This nanobody covers a patch built from the faces of two helices, the short loop that joins them, and a contact from another loop nearby. The patch is mixed in character: arginines and acidic residues sit around a few greasy or aromatic side chains, so a binder here needs both charge partners and snug nonpolar contacts. The target is hemerythrin from a gammaproteobacterium, a member of a family of helical proteins that bind oxygen through two iron atoms. All structures and outcomes here are computed, not measured: each design is judged on its modelled complex with the target.

Target sequence: METSHTLAPALGNPEIDSDHANFEQLLHQVLEASNAEFPALFRQLADEVKAHFERENQLMEESQYPAIAEHRGEHRRVLGDFEQFLTRLDRGRINFCRAYAMETLPGWFSLHVTTMDAALVQHLKVYSDIVHEAS

Starting nanobody: QVQLAESGGGLVQPGGSLRLSCSASGGTSRILVMGWYRQAPGKQRELVASIIVRYPSRTNYADSVKGRFTISRDNVEKRVYLEMNNLKPEDTAVYYCNAESFGDEYWGQGTQVTVSS

A model of the two together, with the target as the first chain:
Amino acid sequence: METSHTLAPALGNPEIDSDHANFEQLLHQVLEASNAEFPALFRQLADEVKAHFERENQLMEESQYPAIAEHRGEHRRVLGDFEQFLTRLDRGRINFCRAYAMETLPGWFSLHVTTMDAALVQHLKVYSDIVHEAS
Amino acid sequence: QVQLAESGGGLVQPGGSLRLSCSASGGTSRILVMGWYRQAPGKQRELVASIIVRYPSRTNYADSVKGRFTISRDNVEKRVYLEMNNLKPEDTAVYYCNAESFGDEYWGQGTQVTVSS
Repeated sequence: METSHTLAPALGNPEIDSDHANFEQLLHQVLEASNAEFPALFRQLADEVKAHFERENQLMEESQYPAIAEHRGEHRRVLGDFEQFLTRLDRGRINFCRAYAMETLPGWFSLHVTTMDAALVQHLKVYSDIVHEAS
Repeated sequence: QVQLAESGGGLVQPGGSLRLSCSASGGTSRILVMGWYRQAPGKQRELVASIIVRYPSRTNYADSVKGRFTISRDNVEKRVYLEMNNLKPEDTAVYYCNAESFGDEYWGQGTQVTVSS
């Protein structure tokens, strides 16, 4: 299956780009889901976002990323939003969670990728060069 | 502060029809979802129908009203309607308009719908 990058460009890091394509594909499924399908797909999206953020946080720690506090702060903010929306989903408020996915997630994702993740990927390239030169 | 105003309730015979209207005023730009809930005597408030008031709209209905009730919205204003057809005695309740934004939820005062043979 071809990798999708319709909301944001590939950044040139295979692991990060793969995670971003998976997010875009799952978000597309969430947006097209029937009311019966939506709760499970939205939970899956939340789980994948959490797992992706954990992978990025580890990359930031391992590479001594200078802006790690700001980037992790954004991850915590987004996960906090998902916790609030999952609570509403448990109460049957499907359309509120759907509206969030429609109105907020695409724009947030595009901006986060082209700003914060792009800076991280550039740092990872430099870090990789330094480690290789030192060896 | 968002304020919601319902109208259109009343007494109707079984098989009849009513149209409820709800308008939102105040700081309405952040409202994402509007809908209708109802509460019958001795029962908990339950969802009847909801609609996303952004583009594209999506609707959601309680199973008990599917095929009989239709929620819709004014394309320009924060106003929603509930068309209720083929009304049954079990539809008797106070119907409340609801609006949701990030972090906030708003309720109208309610309008009585009574279906009586």

Residues are numbered sequentially along each chain, not by an antibody scheme. The starting design is the first reference. An edit that does better becomes part of the next reference; otherwise the reference stays as it is.

## Step 1: Leu32 to Phe

Leu32, in the binder's CDR1, packs against the target's Ala99. What happens if the edit Leu32 to Phe puts an aromatic ring there?

The variant underperforms by a wide margin in silico, and the reference is unchanged. The model no longer settles on a reliable placement for the complex, so there are no new contacts to read. Phe is bulkier than Leu, and the space beside Ala99 may be too tight for it.

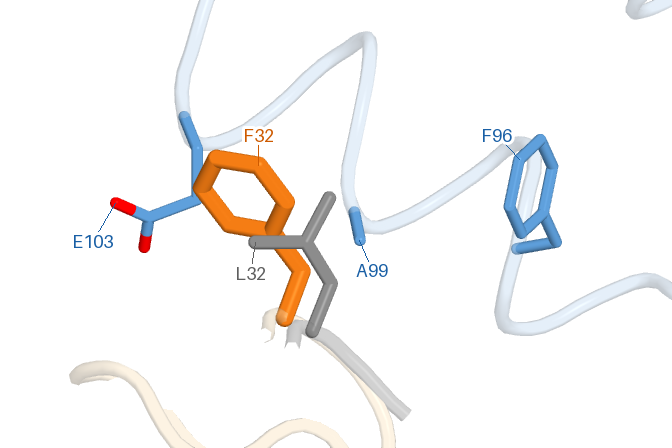
Leu32 to Phe beside the target's Phe96, Ala99 and Glu103, with the old side chain in gray, the new one in orange and the target residues in blue. These views use one predicted model apiece and draw its polar contacts as dashes; only those that persist from model to model count as bonds in the text.

## Step 2: Ile52 to Leu, Glu100 to Gly, Phe102 to Met

In CDR2, Ile52 packs on the target's Asn95, Arg98, Ala99 and Met102. In CDR3, Glu100 forms salt bridges with Arg88 and Arg93, and Phe102 packs on Phe85. Can the binder afford to change all three at once, giving up the charge at position 100?

It can: the triple edit is superior by the score and becomes the new reference. The binder shifts on the surface. Met102 now reaches the target's Asp81, Phe85 and Tyr100, and its backbone hydrogen-bonds to Arg88. Leu52 keeps Ala99 and Met102, while Gly100 makes almost no contact. Flexible Met may suit this groove, but the edits came together, so none can take the credit.

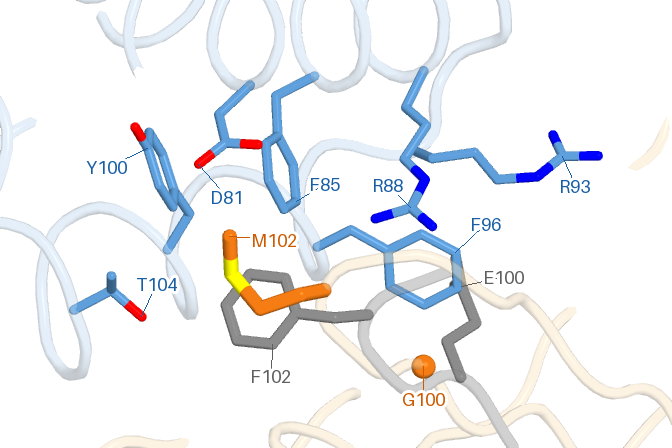
Phe102 to Met and Glu100 to Gly, with the target's Asp81, Phe85, Arg88, Arg93, Phe96, Tyr100 and Thr104.

## Step 3: Tyr55 to His

Tyr55, in CDR2, lies against the target's Met102 and Glu103. Does the smaller, more polar ring of Tyr55 to His serve as well?

Predicted affinity is essentially unchanged, so the reference stays. His55 still packs on Met102 and gains a hydrogen bond to Glu103, while Leu32 loses its contact with Glu103. The gain and the loss may roughly cancel.

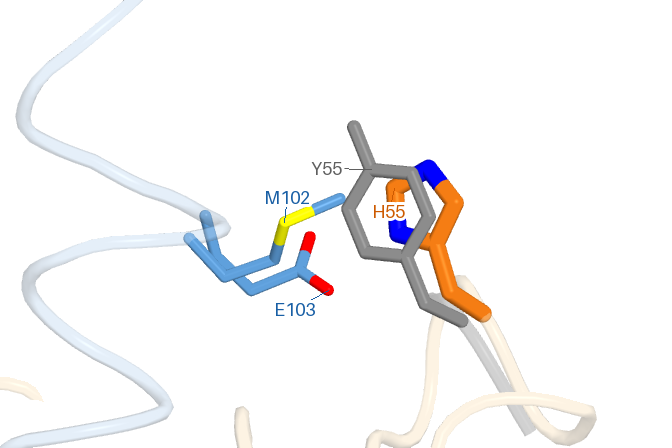
Tyr55 to His, with the target's Met102 and Glu103.

## Step 4: Leu32 to Ile, Ser50 to Thr, Val53 to Leu

In the reference, Leu32 now packs on the target's Glu103, Ser50 packs on Asn95, and the backbone of Val53 hydrogen-bonds to Glu103. All three edits are modest: Leu32 to Ile, Ser50 to Thr and Val53 to Leu. Do such small changes matter?

Together they are predicted to impair binding severely, and the reference stands. The predicted complex loses its definition, leaving no contacts to compare. Small differences in side-chain shape may be costly where the fit is close, though the group does not show which edit does the harm.

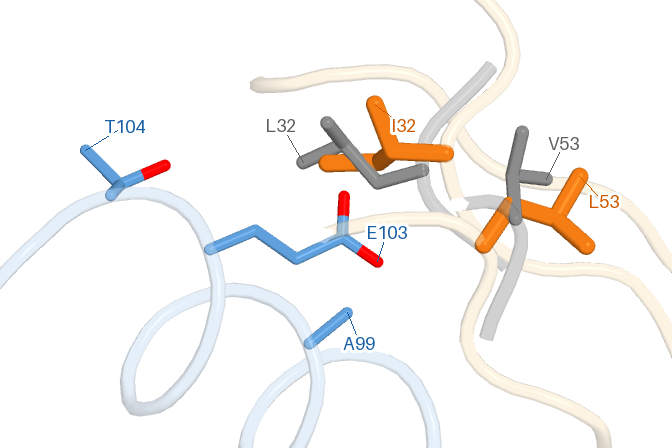
Leu32 to Ile and Val53 to Leu, laid onto the earlier design's pose, with the target's Ala99, Glu103 and Thr104.

## Step 5: Met102 to Phe

Met102 of the binder packs on the target's Asp81, Phe85 and Tyr100, and its backbone hydrogen-bonds to Arg88. Met102 to Phe restores the starting residue while the other accepted edits remain. Is Met essential here?

Apparently not: the variant scores on a par with the reference, which is kept. Phe102 makes the same set of contacts. Both side chains are large and nonpolar, which is probably what this spot asks for. The result also suggests that Met alone does not explain the gain in step 2.

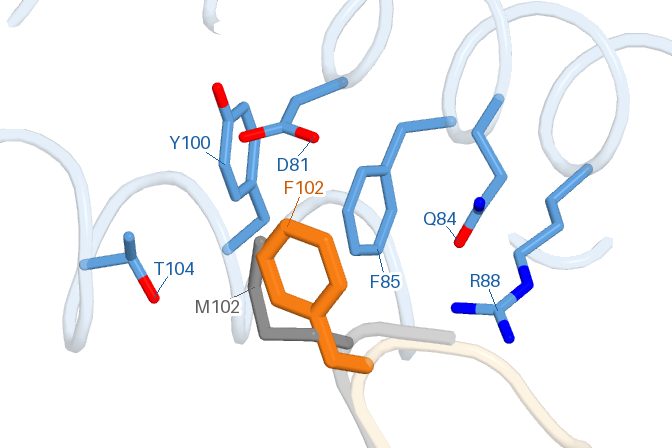
Met102 to Phe, with the target's Asp81, Gln84, Phe85, Arg88, Tyr100 and Thr104.

## Step 6: Arg58 to Val

Arg58, in CDR2, hydrogen-bonds to the backbone of the target's Leu31, forms a salt bridge with Glu32 and packs on Met102. Could the short, nonpolar side chain of Arg58 to Val replace it?

Predicted affinity falls drastically, and the reference holds. No dependable arrangement of the two proteins emerges. Val cannot make the polar contacts and is also much shorter than Arg, so lost charge and lost reach are both possible reasons.

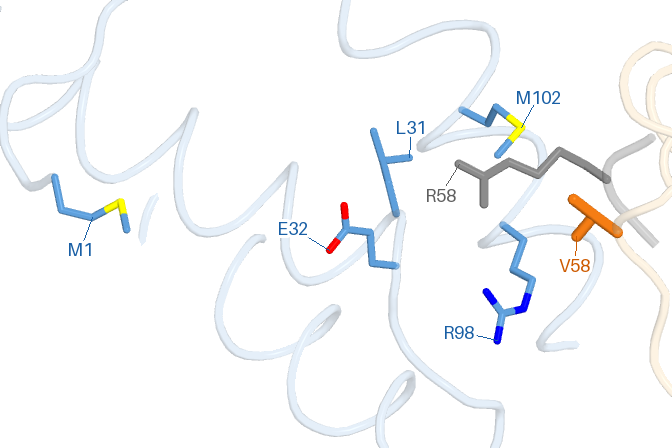
Arg58 to Val, with the target's Met1, Leu31, Glu32, Arg98 and Met102.

## Step 7: Ser101 to Pro

Ser101, in CDR3, uses its backbone to hydrogen-bond to the target's Arg88. What does Ser101 to Pro do to that stretch of the loop?

The edit is far inferior by the score, so the reference remains. The modelled interface falls apart, with no trustworthy contacts left. Proline stiffens the backbone, and this loop may need a shape that proline disfavors.

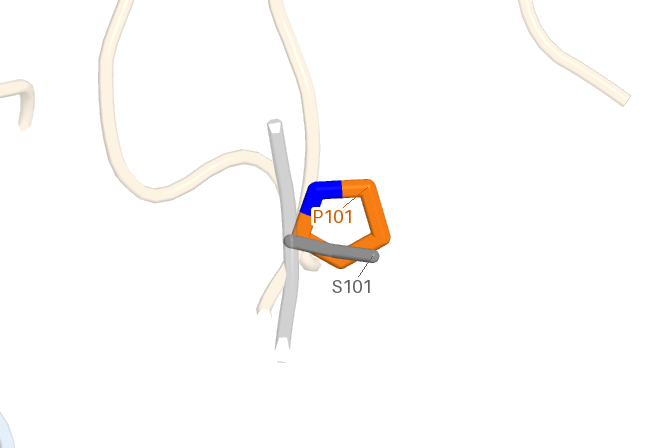
Ser101 to Pro, with no target residue close enough to be drawn.

## Step 8: Leu32 to Tyr

Leu32 packs on the target's Glu103. Would Leu32 to Tyr, which adds both a ring and a hydroxyl group, make more of this site?

The variant underperforms heavily in silico, and the reference does not change. Tyr32 does touch both Ala99 and Glu103, but the binder's Arg58 loses its hydrogen bond to the backbone of Leu31. That single loss hardly explains so large a drop; the ring's bulk may again be part of it.

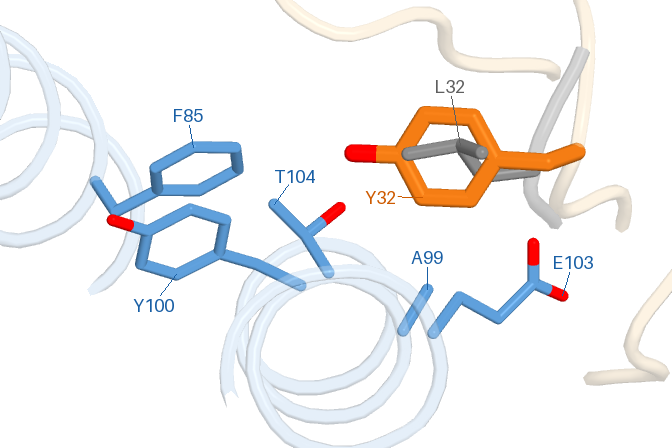
Leu32 to Tyr, with the target's Phe85, Ala99, Tyr100, Glu103 and Thr104.

## Step 9: Val33 to Tyr, Tyr55 to Asn, Gly103 to Glu

Val33, in CDR1, packs on the target's Asn95, Phe96 and Ala99. Tyr55 packs on Met102 and Glu103, and Gly103 in CDR3 only grazes Gln84 and Arg88. Does it help to enlarge position 33, shrink position 55 and add a negative charge at position 103?

This combination is predicted to impair binding greatly, and the reference is retained. The model cannot place the binder with any certainty. Tyr is much larger than Val and may crowd the middle of the interface, but the three effects cannot be separated.

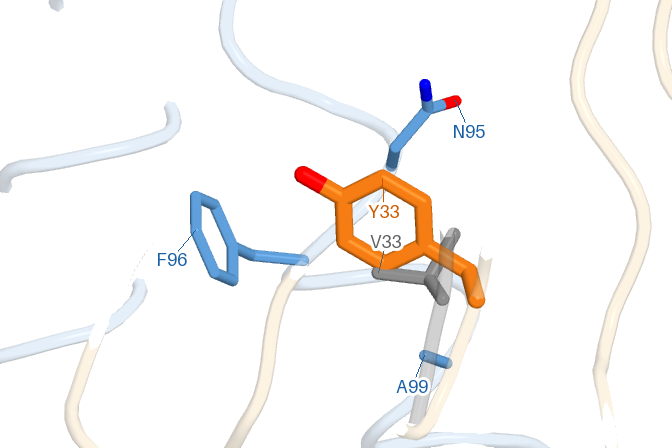
Val33 to Tyr, with the target's Asn95, Phe96 and Ala99.

## Step 10: Ala99 to Val, Met102 to Thr, Glu105 to Met

All three positions are in CDR3. The binder's Ala99 lightly brushes the target's Phe96, Met102 fills the site around Asp81, Phe85 and Tyr100, and Glu105 forms a salt bridge with Arg93 and packs on Phe96. What follows from Ala99 to Val, Met102 to Thr and Glu105 to Met?

Predicted affinity is much lower, and the reference stays in place. The complex has no well-defined pose. Thr is smaller and more polar than Met, and Met cannot pair with an arginine's charge, so either edit could contribute.

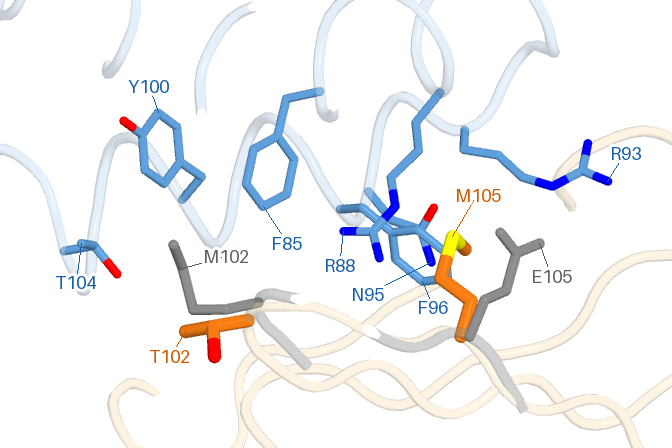
Met102 to Thr and Glu105 to Met, laid onto the earlier design's pose, with the target's Phe85, Arg88, Arg93, Asn95, Phe96, Tyr100 and Thr104.

## Step 11: Tyr55 to Asp

Tyr55 packs on the target's Met102 and Glu103. What if Tyr55 to Asp sets a negative charge near the acidic Glu103?

The score hardly moves, and the reference is kept. Asp55 has only a faint contact with Glu103, and Arg58 loses its polar contacts with Leu31 and Glu32. The contacts alone would suggest a penalty, so they do not explain this neutral result.

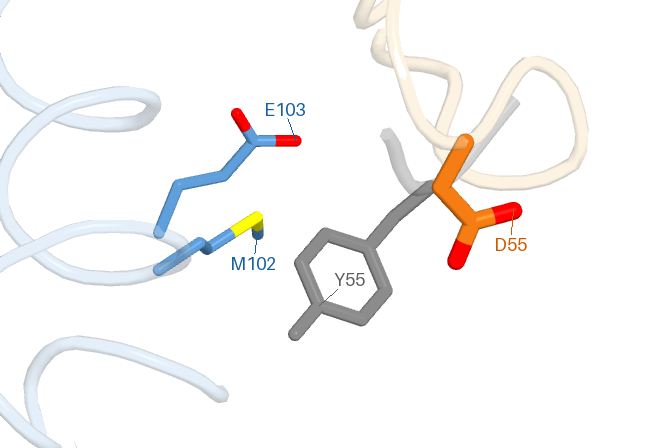
Tyr55 to Asp, with the target's Met102 and Glu103.

## Step 12: Gly103 to Tyr

Gly103 has no side chain and barely meets the target's Gln84 and Arg88. Can Gly103 to Tyr make use of the space, or does a large ring get in the way?

The edit outperforms the reference in silico and is carried forward. Tyr103 packs on Gln84 and hydrogen-bonds to Asp81, while its backbone hydrogen-bonds to Arg88. A side chain both aromatic and polar probably turns a near-empty position into a real contact.

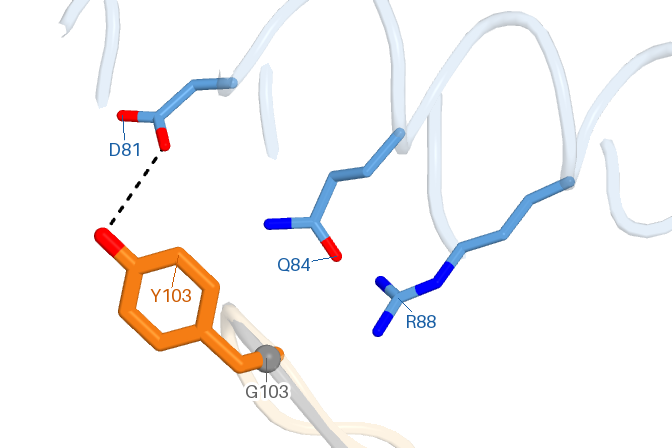
Gly103 to Tyr, with the target's Asp81, Gln84 and Arg88.

## Step 13: Ser50 to Pro

Ser50, at the start of CDR2, packs on the target's Asn95. Does Ser50 to Pro preserve that contact and the strand around it?

The contact survives, yet the variant is inferior by a large margin, and the reference is unchanged. Pro50 still packs on Asn95, but Asn60 and the backbone of Tyr61 lose their hydrogen bonds to the target's Asn35. Proline's rigidity may disturb the neighboring backbone.

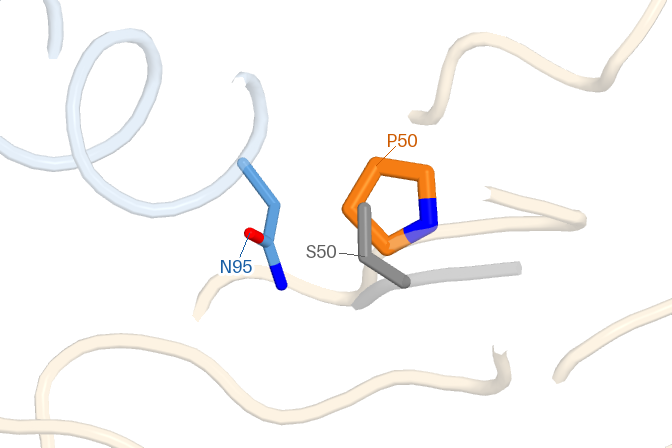
Ser50 to Pro, with the target's Asn95.

## Step 14: Gly100 to Gln

Gly100, brought in at step 2, scarcely touches the target's Phe96. Would Gly100 to Gln, with its long polar side chain, do more?

Predicted affinity decreases, and the reference remains. Gln100 does hydrogen-bond to Arg93 and pack on Phe96, but the binder shifts, and Val33 loses its contact with Ala99. The added contacts do not pay off, perhaps because this part of the loop favors a residue with little bulk.

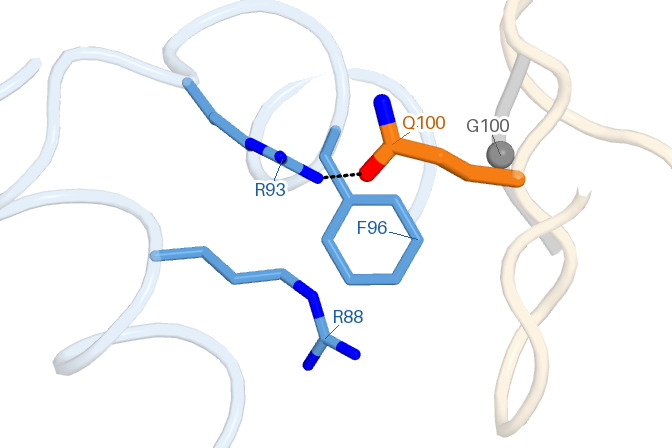
Gly100 to Gln, with the target's Arg88, Arg93 and Phe96.

## Step 15: Leu32 to Phe, Leu52 to Ser, Glu105 to Met

Leu32 packs on the target's Glu103, Leu52 on Ala99, Met102 and Glu103, and Glu105 holds its salt bridge with Arg93. How does the binder fare with Leu32 to Phe, Leu52 to Ser and Glu105 to Met together?

Binding is predicted to be strongly impaired, and the reference is not replaced. Phe32 packs on Ala99, Ser52 hydrogen-bonds to Glu103, and Met105 packs on Arg88, Arg93 and Phe96. Without Glu105, the binder's own Arg45 sits near Arg93 with like charge, which may cost binding, though the shares of the three edits remain unknown.

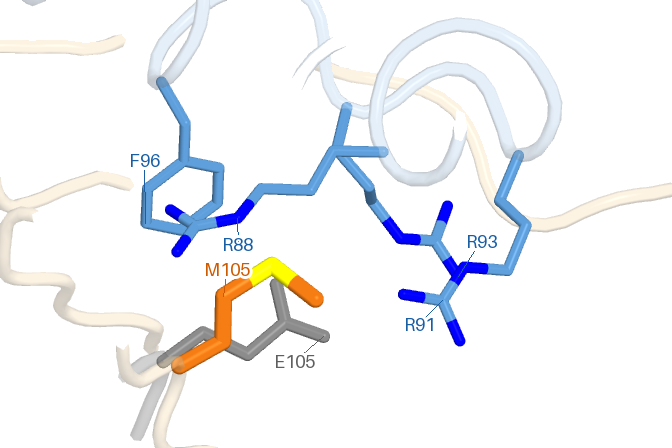
Glu105 to Met, with the target's Arg88, Arg91, Arg93 and Phe96.

## Step 16: Arg58 to Ile

Arg58 hydrogen-bonds to the backbone of the target's Leu31 and packs on Met102. Val has already been tried here; does Arg58 to Ile, one carbon larger, behave the same way?

It does not: predicted affinity increases, and Ile58 joins the reference. Ile58 keeps the packing on Met102 as the binder shifts. Leu32 now meets Ala99, Tyr37 hydrogen-bonds to Arg93, and the backbone of Ser50 hydrogen-bonds to Asn95. Ile's extra size may let it fill the space against Met102 better than Val, though Val was tried before Tyr103 was in place.

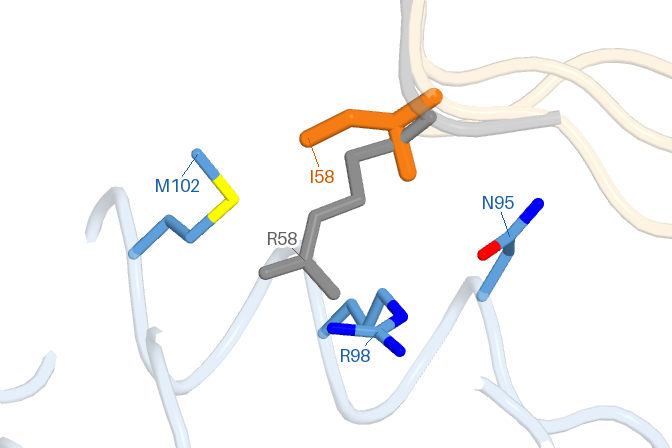
Arg58 to Ile, with the old binder laid onto the new pose and the target's Asn95, Arg98 and Met102.

## The design that results

The best design combines Ile52 to Leu, Arg58 to Ile, Glu100 to Gly, Phe102 to Met and Gly103 to Tyr. By the score it is far superior to the starting nanobody.

Final nanobody: QVQLAESGGGLVQPGGSLRLSCSASGGTSRILVMGWYRQAPGKQRELVASILVRYPSITNYADSVKGRFTISRDNVEKRVYLEMNNLKPEDTAVYYCNAGSMYDEYWGQGTQVTVSS

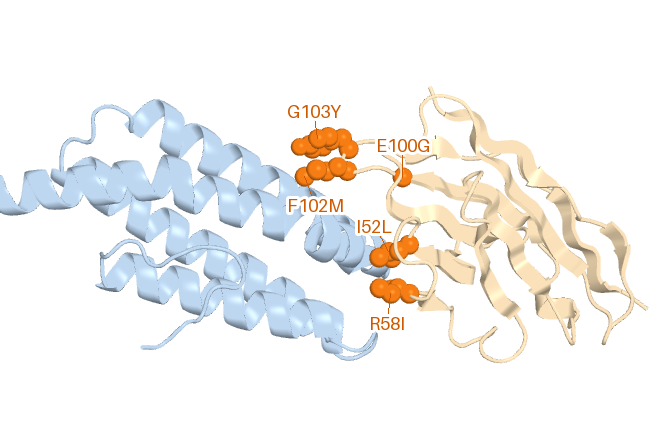
The whole final complex, with the target in pale blue, the binder in pale orange and the side chains that differ from the start as orange spheres.

## What this target wants from a binder

The predictions favor a close nonpolar fit around the target's Ala99 and Met102. Leu32 is best left alone: Phe and Tyr each fail there, and Ile fails as part of a group. Position 58 favors Ile, while Val fails, so losing the charge is acceptable only with the right shape. Leu52 belongs to a winning group, but its own share is unproven. Position 55 is forgiving, since His and Asp both match Tyr.

In CDR3, position 102 wants a large nonpolar side chain, either Met or Phe, near Phe85 and Tyr100. Position 103 rewards Tyr, which can both pack on Gln84 and hydrogen-bond to Asp81. Position 100 seems to prefer Gly, as Gln does worse despite making more contacts.

Charge still counts at the edges. Glu105 pairs with the target's Arg93, and both groups that replace it with Met fail, though neither isolates it. Arg54 pairs with Glu103 and was never tested. Finally, proline is best avoided at positions 50 and 101, where backbone shape appears to matter as much as the side chain.